Q: What surface does the binder cover on the target, a heme NO-binding domain-containing protein from Pseudomonadota?

A: It covers several helices and neighbouring loops, where nonpolar patches lie beside acidic side chains. All structures and binding effects here are computed, not measured.

Q: The target sequence is: MMLGVVFAEFIEMVEEEFSPDVADQVFEAVEDALPSGGAYTAVGEYHHSEILTLIAQLSQQTGVPADELVQRFGQYLFGRFTVLYPEFFTDADDTFAFLASIENYIHREVRKLYPHAELPRFNCSAPDERTLIMHYESKRPFASLAHGLILGCIDHFGQKVEVDLFQPKDRHGSSATFTLRRI

The starting binder, a 91-residue minibinder, is: SSAIERRVKRYYRTKFIDLFKKPFLRQARKIIRENGSVSEEDFEELWEKSEEDLEKEYEEVRGYFPDRREFNELLRELREEMRKRVKELQR

Structure prediction before any mutation:
């Protein structure tokens, strides 16, 4: 389940990165197929299939691959998190430190805000001080969203970090390995 | 903390407003495409349905509004804003 504010952020991103007309066209094309009817309340909870339907329609209308749109959305959402929850960042001044804290600290705090959220699992290891390896696993095919969130984190701390993504072809975005290297 | 709670409430209030405006204006644009304009009767019908839906939702979101007076003031401001925006769409 996803909160209606996630859909509000998606709509806002589409308007900013494309146009209000594109956002209208997406909703007009699929609203009858959405259980919500395309009408969301900020605190309502909605099945994640609705965001996937919206993304697929946006991809069709813009010609942008769906995975790229999901990645852009992840980066957009991270920007929202930094404004809404600046306290999550006070104990970390480094991209790697923050990302390594996700499974324990960040997920605990997100669970307080979204009690029914199915959070992805991240297994982090640091083979050396310049490298962080993050193993992403989730029931949902949102590896590209995780990629976008990582890119947003890098941008937030203003650090030069290279990201390599490996996805097993048979996992359809439910499993990924991100290798982050300081430049 | 109290600062986090205030920021979160302000954020949700803002998104609640956005999630109202966008479907309203989408419907207004549809009426304009089909009929050429939004008559006073069209506007009143659209507003009455939207207000009814918003009132129903208020019970779910009232923790984000300090009191009923603030919510009623929001409705008045939204009505004025929507009337202005619909007028602009018809230029």
């Amino acid at each position: 389940m996803m909160l209606g504010v996630v859909f509000a952020e998606f709509i806002e991103m589409v308007e900013e990165e494309f146009s209000p007309d594109v956002a209208d066209q997406v909703f007009e094309a699929v609203e009858d197929a959405l259980p919500s009817g395309g009408a969301y309340t900020a605190v309502g909870e909605y099945h994640h299939s609705e965001i996937l339907t919206l993304i697929a329609q946006l991809s069709q209308q813009t010609g942008v691959p769906a995975d790229e749109l999901v990645q852009r959305f992840g980066q957009y959402l991270f920007g929202r998190f930094t404004v809404l929850y600046p306290e999550f960042f006070t104990d970390a001044d480094d991209t790697f430190a923050f990302l390594a804290s996700i499974e324990n600290y960040i997920h605990r705090e997100v669970r307080k805000l979204y009690p029914h959220a199915e959070l992805p699992r991240f297994n982090c290891s640091a083979p050396d001080e310049r490298t962080l390896i993050m193993h992403y696993e989730s029931k949902r095919p949102f590896a590209s969203l995780a990629h976008g969130l990582i890119l947003g984190c890098i941008d937030h701390f203003g650090q030069k970090v290279e990201v390599d993504l490996f996805q097993p072809k048979d996992r359809h975005g439910s499993s990924a390995t991100f290798t982050l290297r300081r430049i | 903390s109290s600062a986090i709670e205030r920021r979160v409430k302000r954020y949700y209030r803002t998104k609640f407003i956005d999630l109202f405006k966008k479907p309203f204006l989408r419907q207004a644009r549809k009426i304009i495409r089909e009929n050429g304009s939004v008559s006073e009767e069209d506007f009143e019908e659209l507003w009455e349905k939207s207000e009814e839906d918003l009132e129903k939702e208020y019970e779910e979101v009232r923790g984000y509004f300090p009191d009923r007076r603030e919510f009623n003031e929001l409705l008045r401001e939204l009505r004025e804003e929507m009337r202005k925006r619909v007028k602009e769409l018809q230029r």

How do they meet?

A: Mostly through the binder's first helix, with a little contact from its second. Each round mutates the reference, meaning the best binder so far.

Q: In round one, binder Tyr12 rests on target Val5, Ala42 and Val43. Is the interaction likely to be reinforced by p.Tyr12Met?

A: Yes, likely reinforced, and this becomes the reference. Met12 keeps target Val5 and reaches Tyr114, leaving Ala42 and Val43. A flexible nonpolar chain may fit here more easily than a rigid ring.

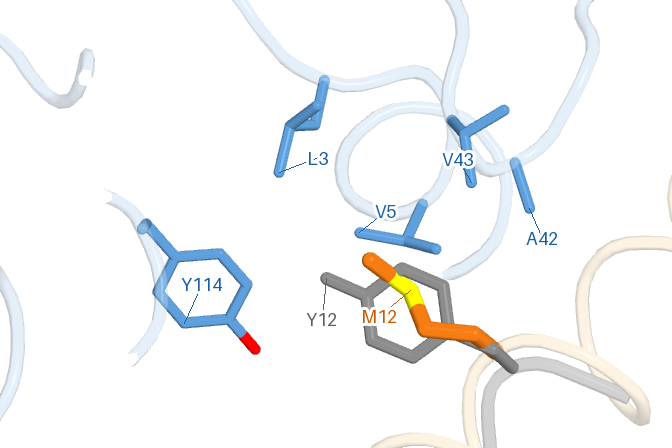
p.Tyr12Met near target Val5, Ala42, Val43 and Tyr114, with the old side chain gray, the new one orange and target residues blue. Throughout, dashed lines are the polar contacts of just the one model drawn; some don't hold up in repeat predictions, and the text doesn't count them.

Q: Binder Arg29 forms a salt bridge with target Asp24, while Leu75 has no lasting contact. Should I worry that p.Arg29Lys + p.Leu75Met might wreck binding?

A: No, the prediction leaves binding about the same, so the reference stays. Lys29 keeps the positive charge and the bridge, and Met75 remains off the interface.

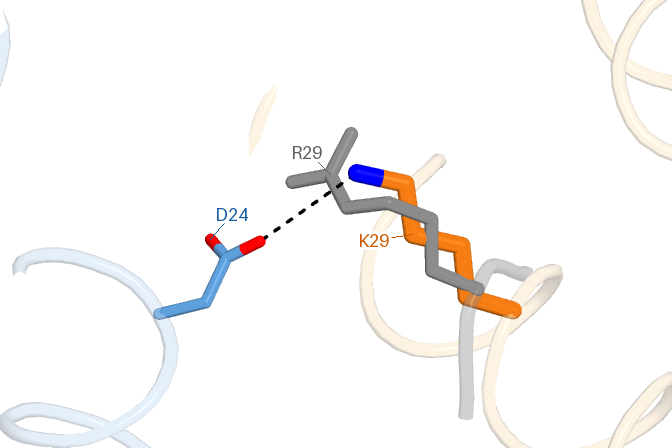
p.Arg29Lys beside target Asp24.

Q: Binder Tyr11 touches target Val5 and Leu84 and hydrogen-bonds to Glu9. Leu19 lies against target Ala8, Tyr40, Thr41 and Ala42, Arg29 pairs with Asp24, and Lys30 has no regular partner. Is binding lost with p.Tyr11Lys + p.Leu19Met + p.Arg29Phe + p.Lys30Arg?

A: Yes, predicted binding declines sharply, and the variant is dropped. No reliable bound arrangement emerges. Losing the ring or the salt bridge could matter, but the mutations can't be separated.

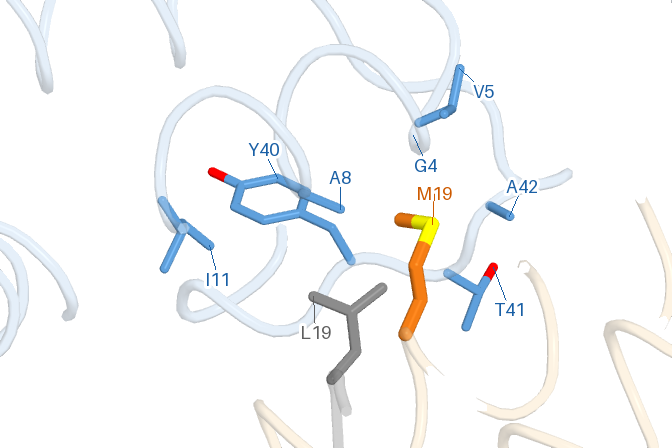
p.Leu19Met near target Ala8, Tyr40, Thr41 and Ala42.

Q: Binder Tyr11 still spans target Val5, Glu9 and Leu84, and Glu57 touches Thr41. Does p.Tyr11Ala + p.Glu57Pro reduce binding?

A: Yes, the predicted reduction is large, so neither is kept. Again the binder's placement is uncertain. Alanine gives up the ring's packing and hydrogen bond, while proline may disrupt the second helix.

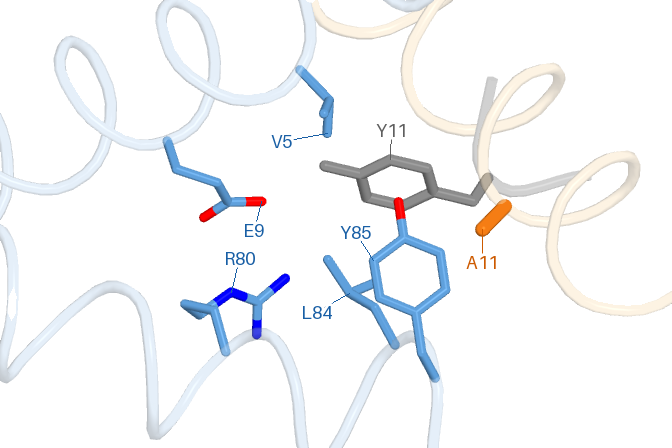
p.Tyr11Ala near target Val5, Glu9 and Leu84.

Q: Binder Leu19 sits between target Ala8 and the Tyr40–Ala42 loop, and Val61 grazes Val43. How does p.Leu19Asn + p.Val61Met compare with the reference in affinity?

A: It falls short in the prediction and is set aside. Met61 packs against target Val43, and Asn19 hydrogen-bonds to Tyr40's backbone but loses Ala8, Thr41 and Ala42. That bond may not repay the lost nonpolar packing.

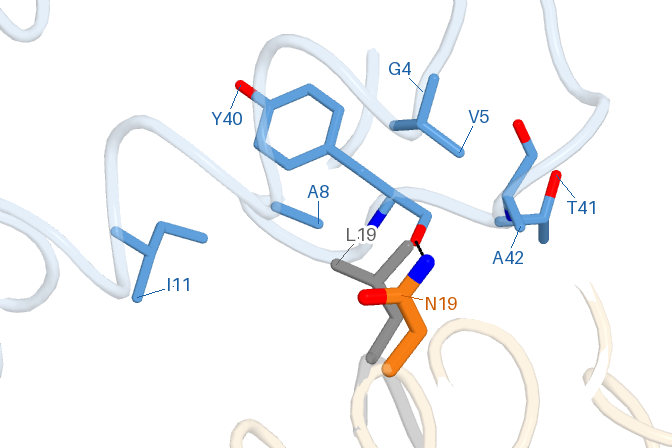
p.Leu19Asn near target Ala8, Tyr40, Thr41 and Ala42.

Q: Binder Pro23 has no stable contact, and Glu57 rests on target Thr41. Would you expect p.Pro23Asn + p.Glu57Asn to destabilise the complex?

A: No, it is likely stabilised, and both enter the reference. Asn23 brushes target Gly38, Ala39 and Tyr40, while Asn57 only skims Thr41. Binder Lys30 gains a salt bridge to target Glu31, and Met12 reaches Ala42 and Val43. Removing a mid-helix proline may help the helix settle, though neither mutation is isolated.

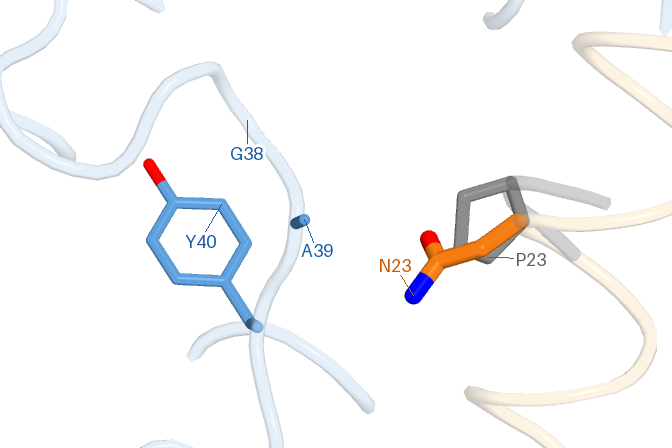
p.Pro23Asn beside target Gly38, Ala39 and Tyr40.

Q: Binder Glu60 hardly reaches target Val43. Is the interaction likely to be reinforced by p.Glu60Asp?

A: No, likely left as is, and the reference stands. Asp60 is just as peripheral, so shortening this acid probably matters little.

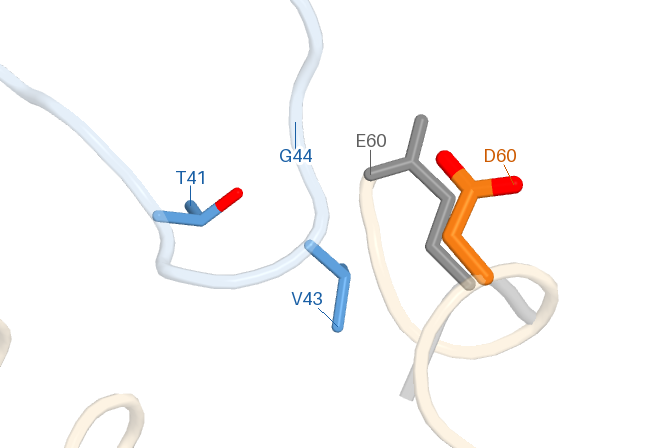
p.Glu60Asp near target Thr41, Val43 and Gly44.

Q: Binder Tyr11 covers target Val5 and Leu84 and bonds to Glu9. Should I worry about p.Tyr11Leu?

A: Yes, binding is predicted to worsen, so tyrosine stays. Leu11 retains only target Leu84. This lone mutation suggests that nonpolar character isn't enough: the site seems to suit a broad ring that also donates a hydrogen bond.

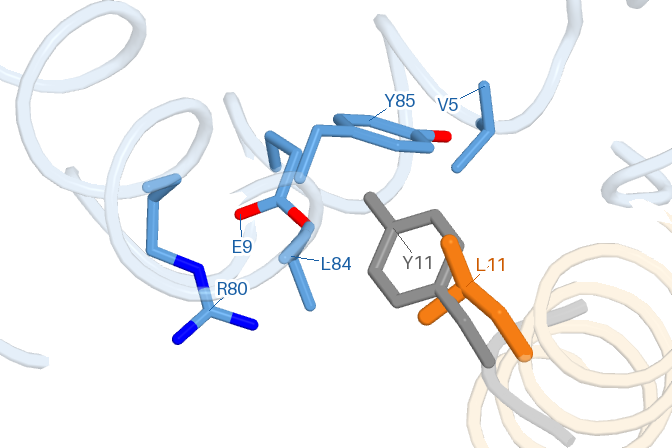
p.Tyr11Leu near target Val5, Glu9 and Leu84.

Q: Binder Leu19 meets target Ala8 and the Tyr40–Ala42 loop, and Lys22 touches Ile11 and pairs with Glu15. Asn57 and Glu60 skim target Thr41 and Val43, respectively. Is binding lost with p.Leu19Ile + p.Lys22Arg + p.Asn57Met + p.Glu60Pro?

A: Yes, predicted binding declines, and the set is dropped. Ile19 trades target Ala42 for Ile11, while Arg22 keeps the Glu15 bridge but trades Ile11 for Glu12. Met57 packs against Thr41, and Pro60 remains marginal. These contacts don't explain the decline; proline may strain the second helix.

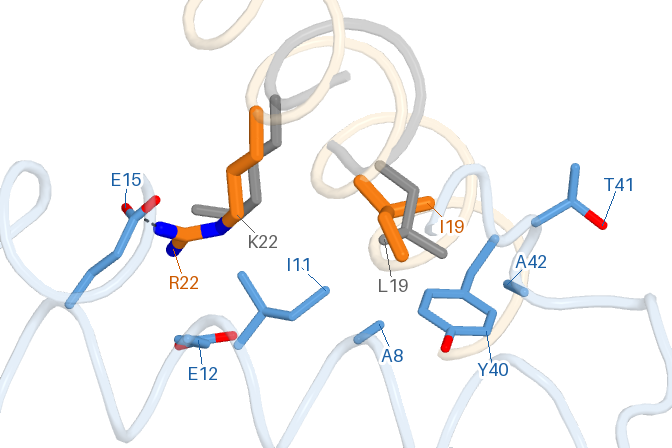
p.Leu19Ile + p.Lys22Arg near target Ala8, Ile11, Glu12, Glu15 and Ala42.

Q: Binder Asn57 only brushes target Thr41. Does p.Asn57Ala reduce binding?

A: No, predicted binding holds, and the reference is unchanged. Ala57 has no lasting contact, suggesting that the asparagine side chain contributes little.

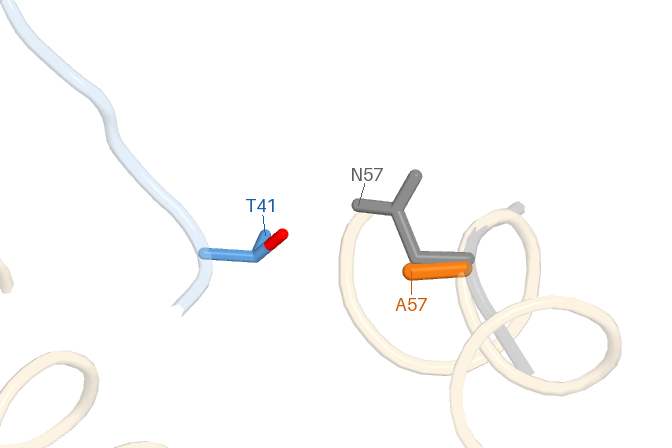
p.Asn57Ala beside target Thr41.

Q: Binder Arg7 hydrogen-bonds to target Leu84's backbone, touches Pro86 and pairs with Glu87. Phe16, Gln27 and Asn57 graze target Ala42, Glu31 and Thr41, respectively. How does p.Arg7Met + p.Phe16Leu + p.Gln27Leu + p.Asn57Ser compare in affinity?

A: It is predicted to fall far short and isn't kept. Met7 lies against target Tyr85, Glu87 and Phe88, without either polar bond. Leu16 packs against Ala42, while Leu27 and Ser57 lose touch. Arginine's lost bonds are a plausible cause, though not an isolated one.

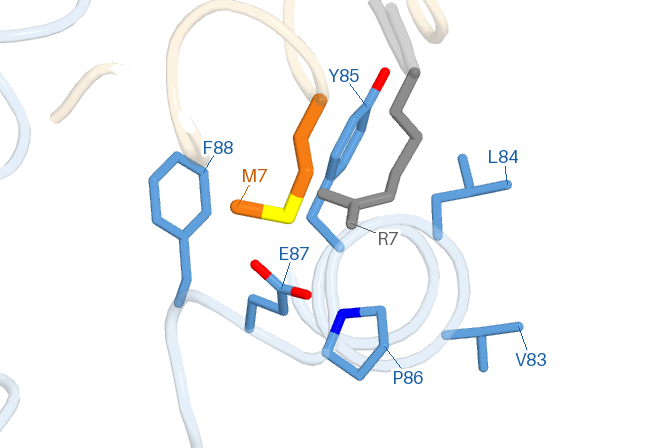
p.Arg7Met near target Leu84, Tyr85, Glu87 and Phe88.

Q: Binder Arg7 holds target Leu84 and Glu87, and Leu19 contacts Ala8 and the Tyr40–Ala42 loop. Would you expect p.Arg7Glu + p.Leu19Ile to destabilise the complex?

A: Yes, it is likely destabilised severely, so both are discarded. Glu7 scarcely reaches target Leu84, and Ile19 again swaps Ala42 for Ile11. An acid can replace neither of arginine's bonds and may be repelled by Glu87, though isoleucine could share the blame.

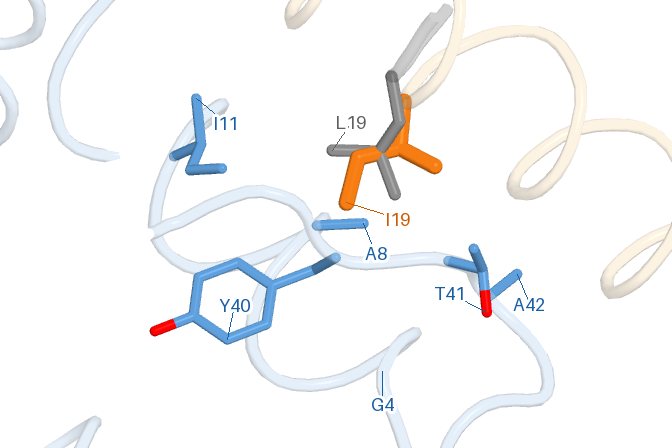
p.Leu19Ile near target Ala8, Ile11, Tyr40 and Ala42.

Q: Binder Arg26 lies against target Asp24 and Phe27 and hydrogen-bonds to Gly38's backbone. Is the interaction likely to be reinforced by p.Arg26Glu?

A: No, likely undermined, so arginine stays. Glu26 loses those contacts and sits near target Glu28 and Glu31, where like charges probably repel.

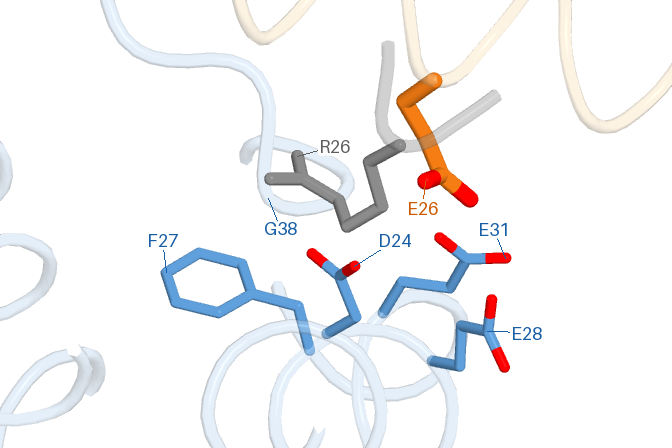
p.Arg26Glu near target Phe27, Glu28, Glu31 and Gly38.

Q: Binder Ile4 touches target Glu87 and Leu113, and Met12 touches Val5, Ala42 and Val43. Asn57 skims target Thr41, and Val61 now rests on Val43. Might p.Ile4Glu + p.Met12Tyr + p.Asn57Asp + p.Val61Leu wreck binding?

A: Binding is predicted to worsen, and the reference stays. Glu4 pairs with target Lys112 but nears Glu109 and leaves Leu113. Tyr12 loses Ala42 and bonds to Leu113's backbone, Asp57 touches Thr41, and Leu61 keeps Val43. The decline fits round one's preference for methionine, but other mutations may contribute.

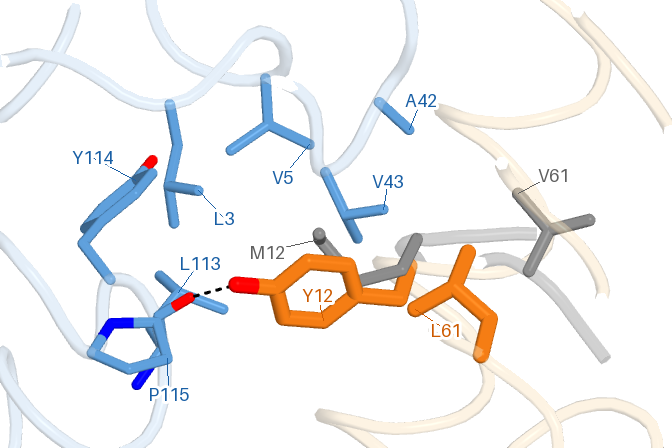
p.Met12Tyr and p.Val61Leu near target Val5, Ala42, Val43 and Leu113.

Q: Binder Arg7 bonds to target Leu84 and Glu87, Arg29 pairs with Asp24, Arg33 pairs with Glu28, and Tyr64 touches Val43. Is binding lost with p.Arg7Leu + p.Arg29Asn + p.Arg33Trp + p.Tyr64Phe?

A: Yes, predicted binding declines steeply, and none is retained. Phe64 keeps target Val43, but Leu7 makes only glancing contact, and Asn29 and Trp33 have no steady partners. Stripping positive charges from a helix facing acids probably costs heavily.

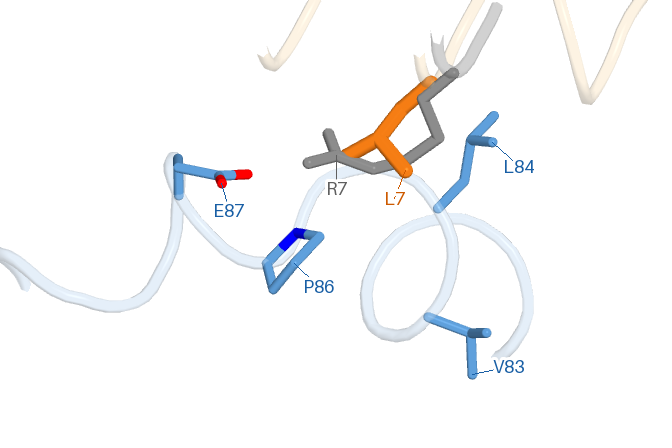
p.Arg7Leu near target Leu84, Pro86 and Glu87.

Q: Binder Val8 touches target Leu113. Lys15 rests on target Val5 and Ala8 and pairs with Glu9 and Glu12, close to Arg80. Lys22 meets target Ile11 and Glu15, and Arg29 pairs with Asp24. Does p.Val8Tyr + p.Lys15Gln + p.Lys22Phe + p.Arg29Lys reduce binding?

A: No, predicted binding increases, making this the reference. Tyr8 hydrogen-bonds to target Leu113's backbone and adds Tyr114. Phe22 gives up the Glu15 bridge but covers Ile11 and Phe27. Gln15 trades its salt bridges for a hydrogen bond to Glu9, avoiding repulsion from Arg80, and Lys29 keeps Asp24. The added aromatic packing may help, but the credit belongs to the set.

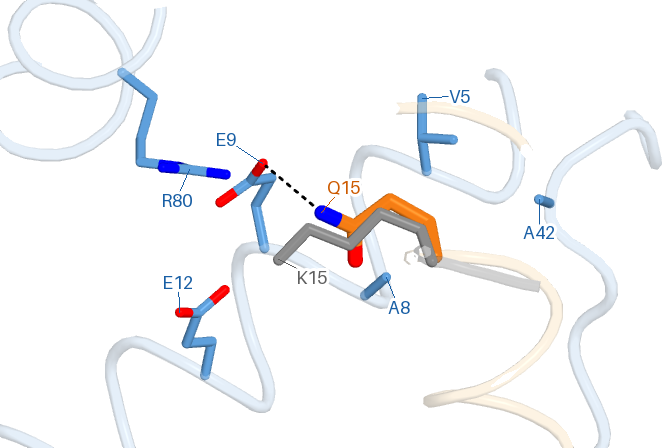
p.Lys15Gln near target Val5, Ala8, Glu9, Glu12 and Arg80.

Q: Binder Gln15 touches target Val5 and Ala8 and bonds to Glu9, while Asp53 has no regular contact. How does p.Gln15Lys + p.Asp53Leu compare in affinity?

A: It matches the reference closely in the prediction and doesn't replace it. Lys15 regains bridges to target Glu9 and Glu12, perhaps offset by nearby Arg80, and Leu53 stays clear. Glutamine therefore seems unlikely to explain the previous gain.

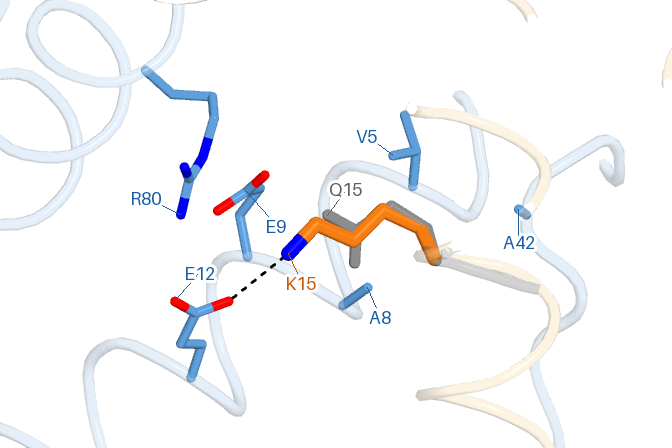
p.Gln15Lys near target Glu9, Glu12 and Arg80.

Q: Binder Tyr11 spans target Val5, Glu9 and Leu84, and Lys29 pairs with Asp24. Asn57 and Glu60 graze target Thr41 and Val43. Would you expect p.Tyr11Trp + p.Lys29Arg + p.Asn57Glu + p.Glu60Asp to destabilise the complex?

A: No, stability likely stays the same, as does the reference. Trp11 keeps tyrosine's contacts, including the hydrogen bond, and adds target Arg80. Arg29 moves its bridge to Asp21, Glu57 touches Thr41, and Asp60 remains peripheral. Another hydrogen-bonding ring apparently serves at position 11.

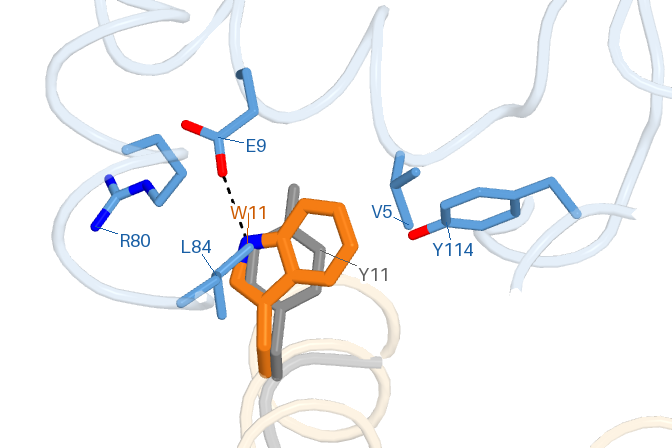
p.Tyr11Trp near target Val5, Glu9, Arg80 and Leu84.

Q: Which design is best overall?

A: The one from round sixteen, predicted to bind far better than the start, with a confidently modelled interface. It carries p.Val8Tyr + p.Tyr12Met + p.Lys15Gln + p.Lys22Phe + p.Pro23Asn + p.Arg29Lys + p.Glu57Asn.

Its sequence is: SSAIERRYKRYMRTQFIDLFKFNFLRQAKKIIRENGSVSEEDFEELWEKSEEDLEKNYEEVRGYFPDRREFNELLRELREEMRKRVKELQR

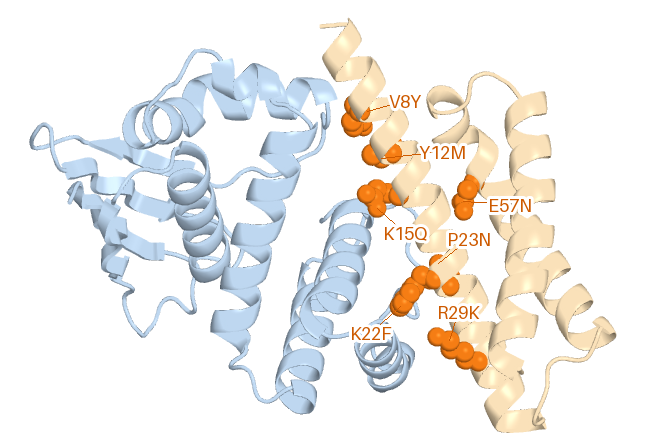
The final complex, with the target pale blue, the binder pale orange and side chains that differ from the start as orange spheres.

Q: What does this target want from a binder?

A: The predictions favor a helix with nonpolar packing in the middle and positive charge toward both ends. They favor binder Arg7 at target Leu84 and Glu87, a hydrogen-bonding ring at position 11 by target Glu9, Met12 against target Val5, and Leu19 between target Ala8 and the Tyr40–Ala42 loop. Positive side chains at binder positions 26, 29, 30 and 33 suit the acidic stretch from target Asp24 to Glu31.

Binder Tyr8, Phe22 and Asn23 are favored too, though only within combinations. Position 15 appears to accept glutamine or lysine, while 57 and 60 tolerate modest changes. The predictions argue against an acid at position 26 and leucine at 11 and, from combined mutations, against replacing Arg7 or Leu19 or putting proline in the second helix.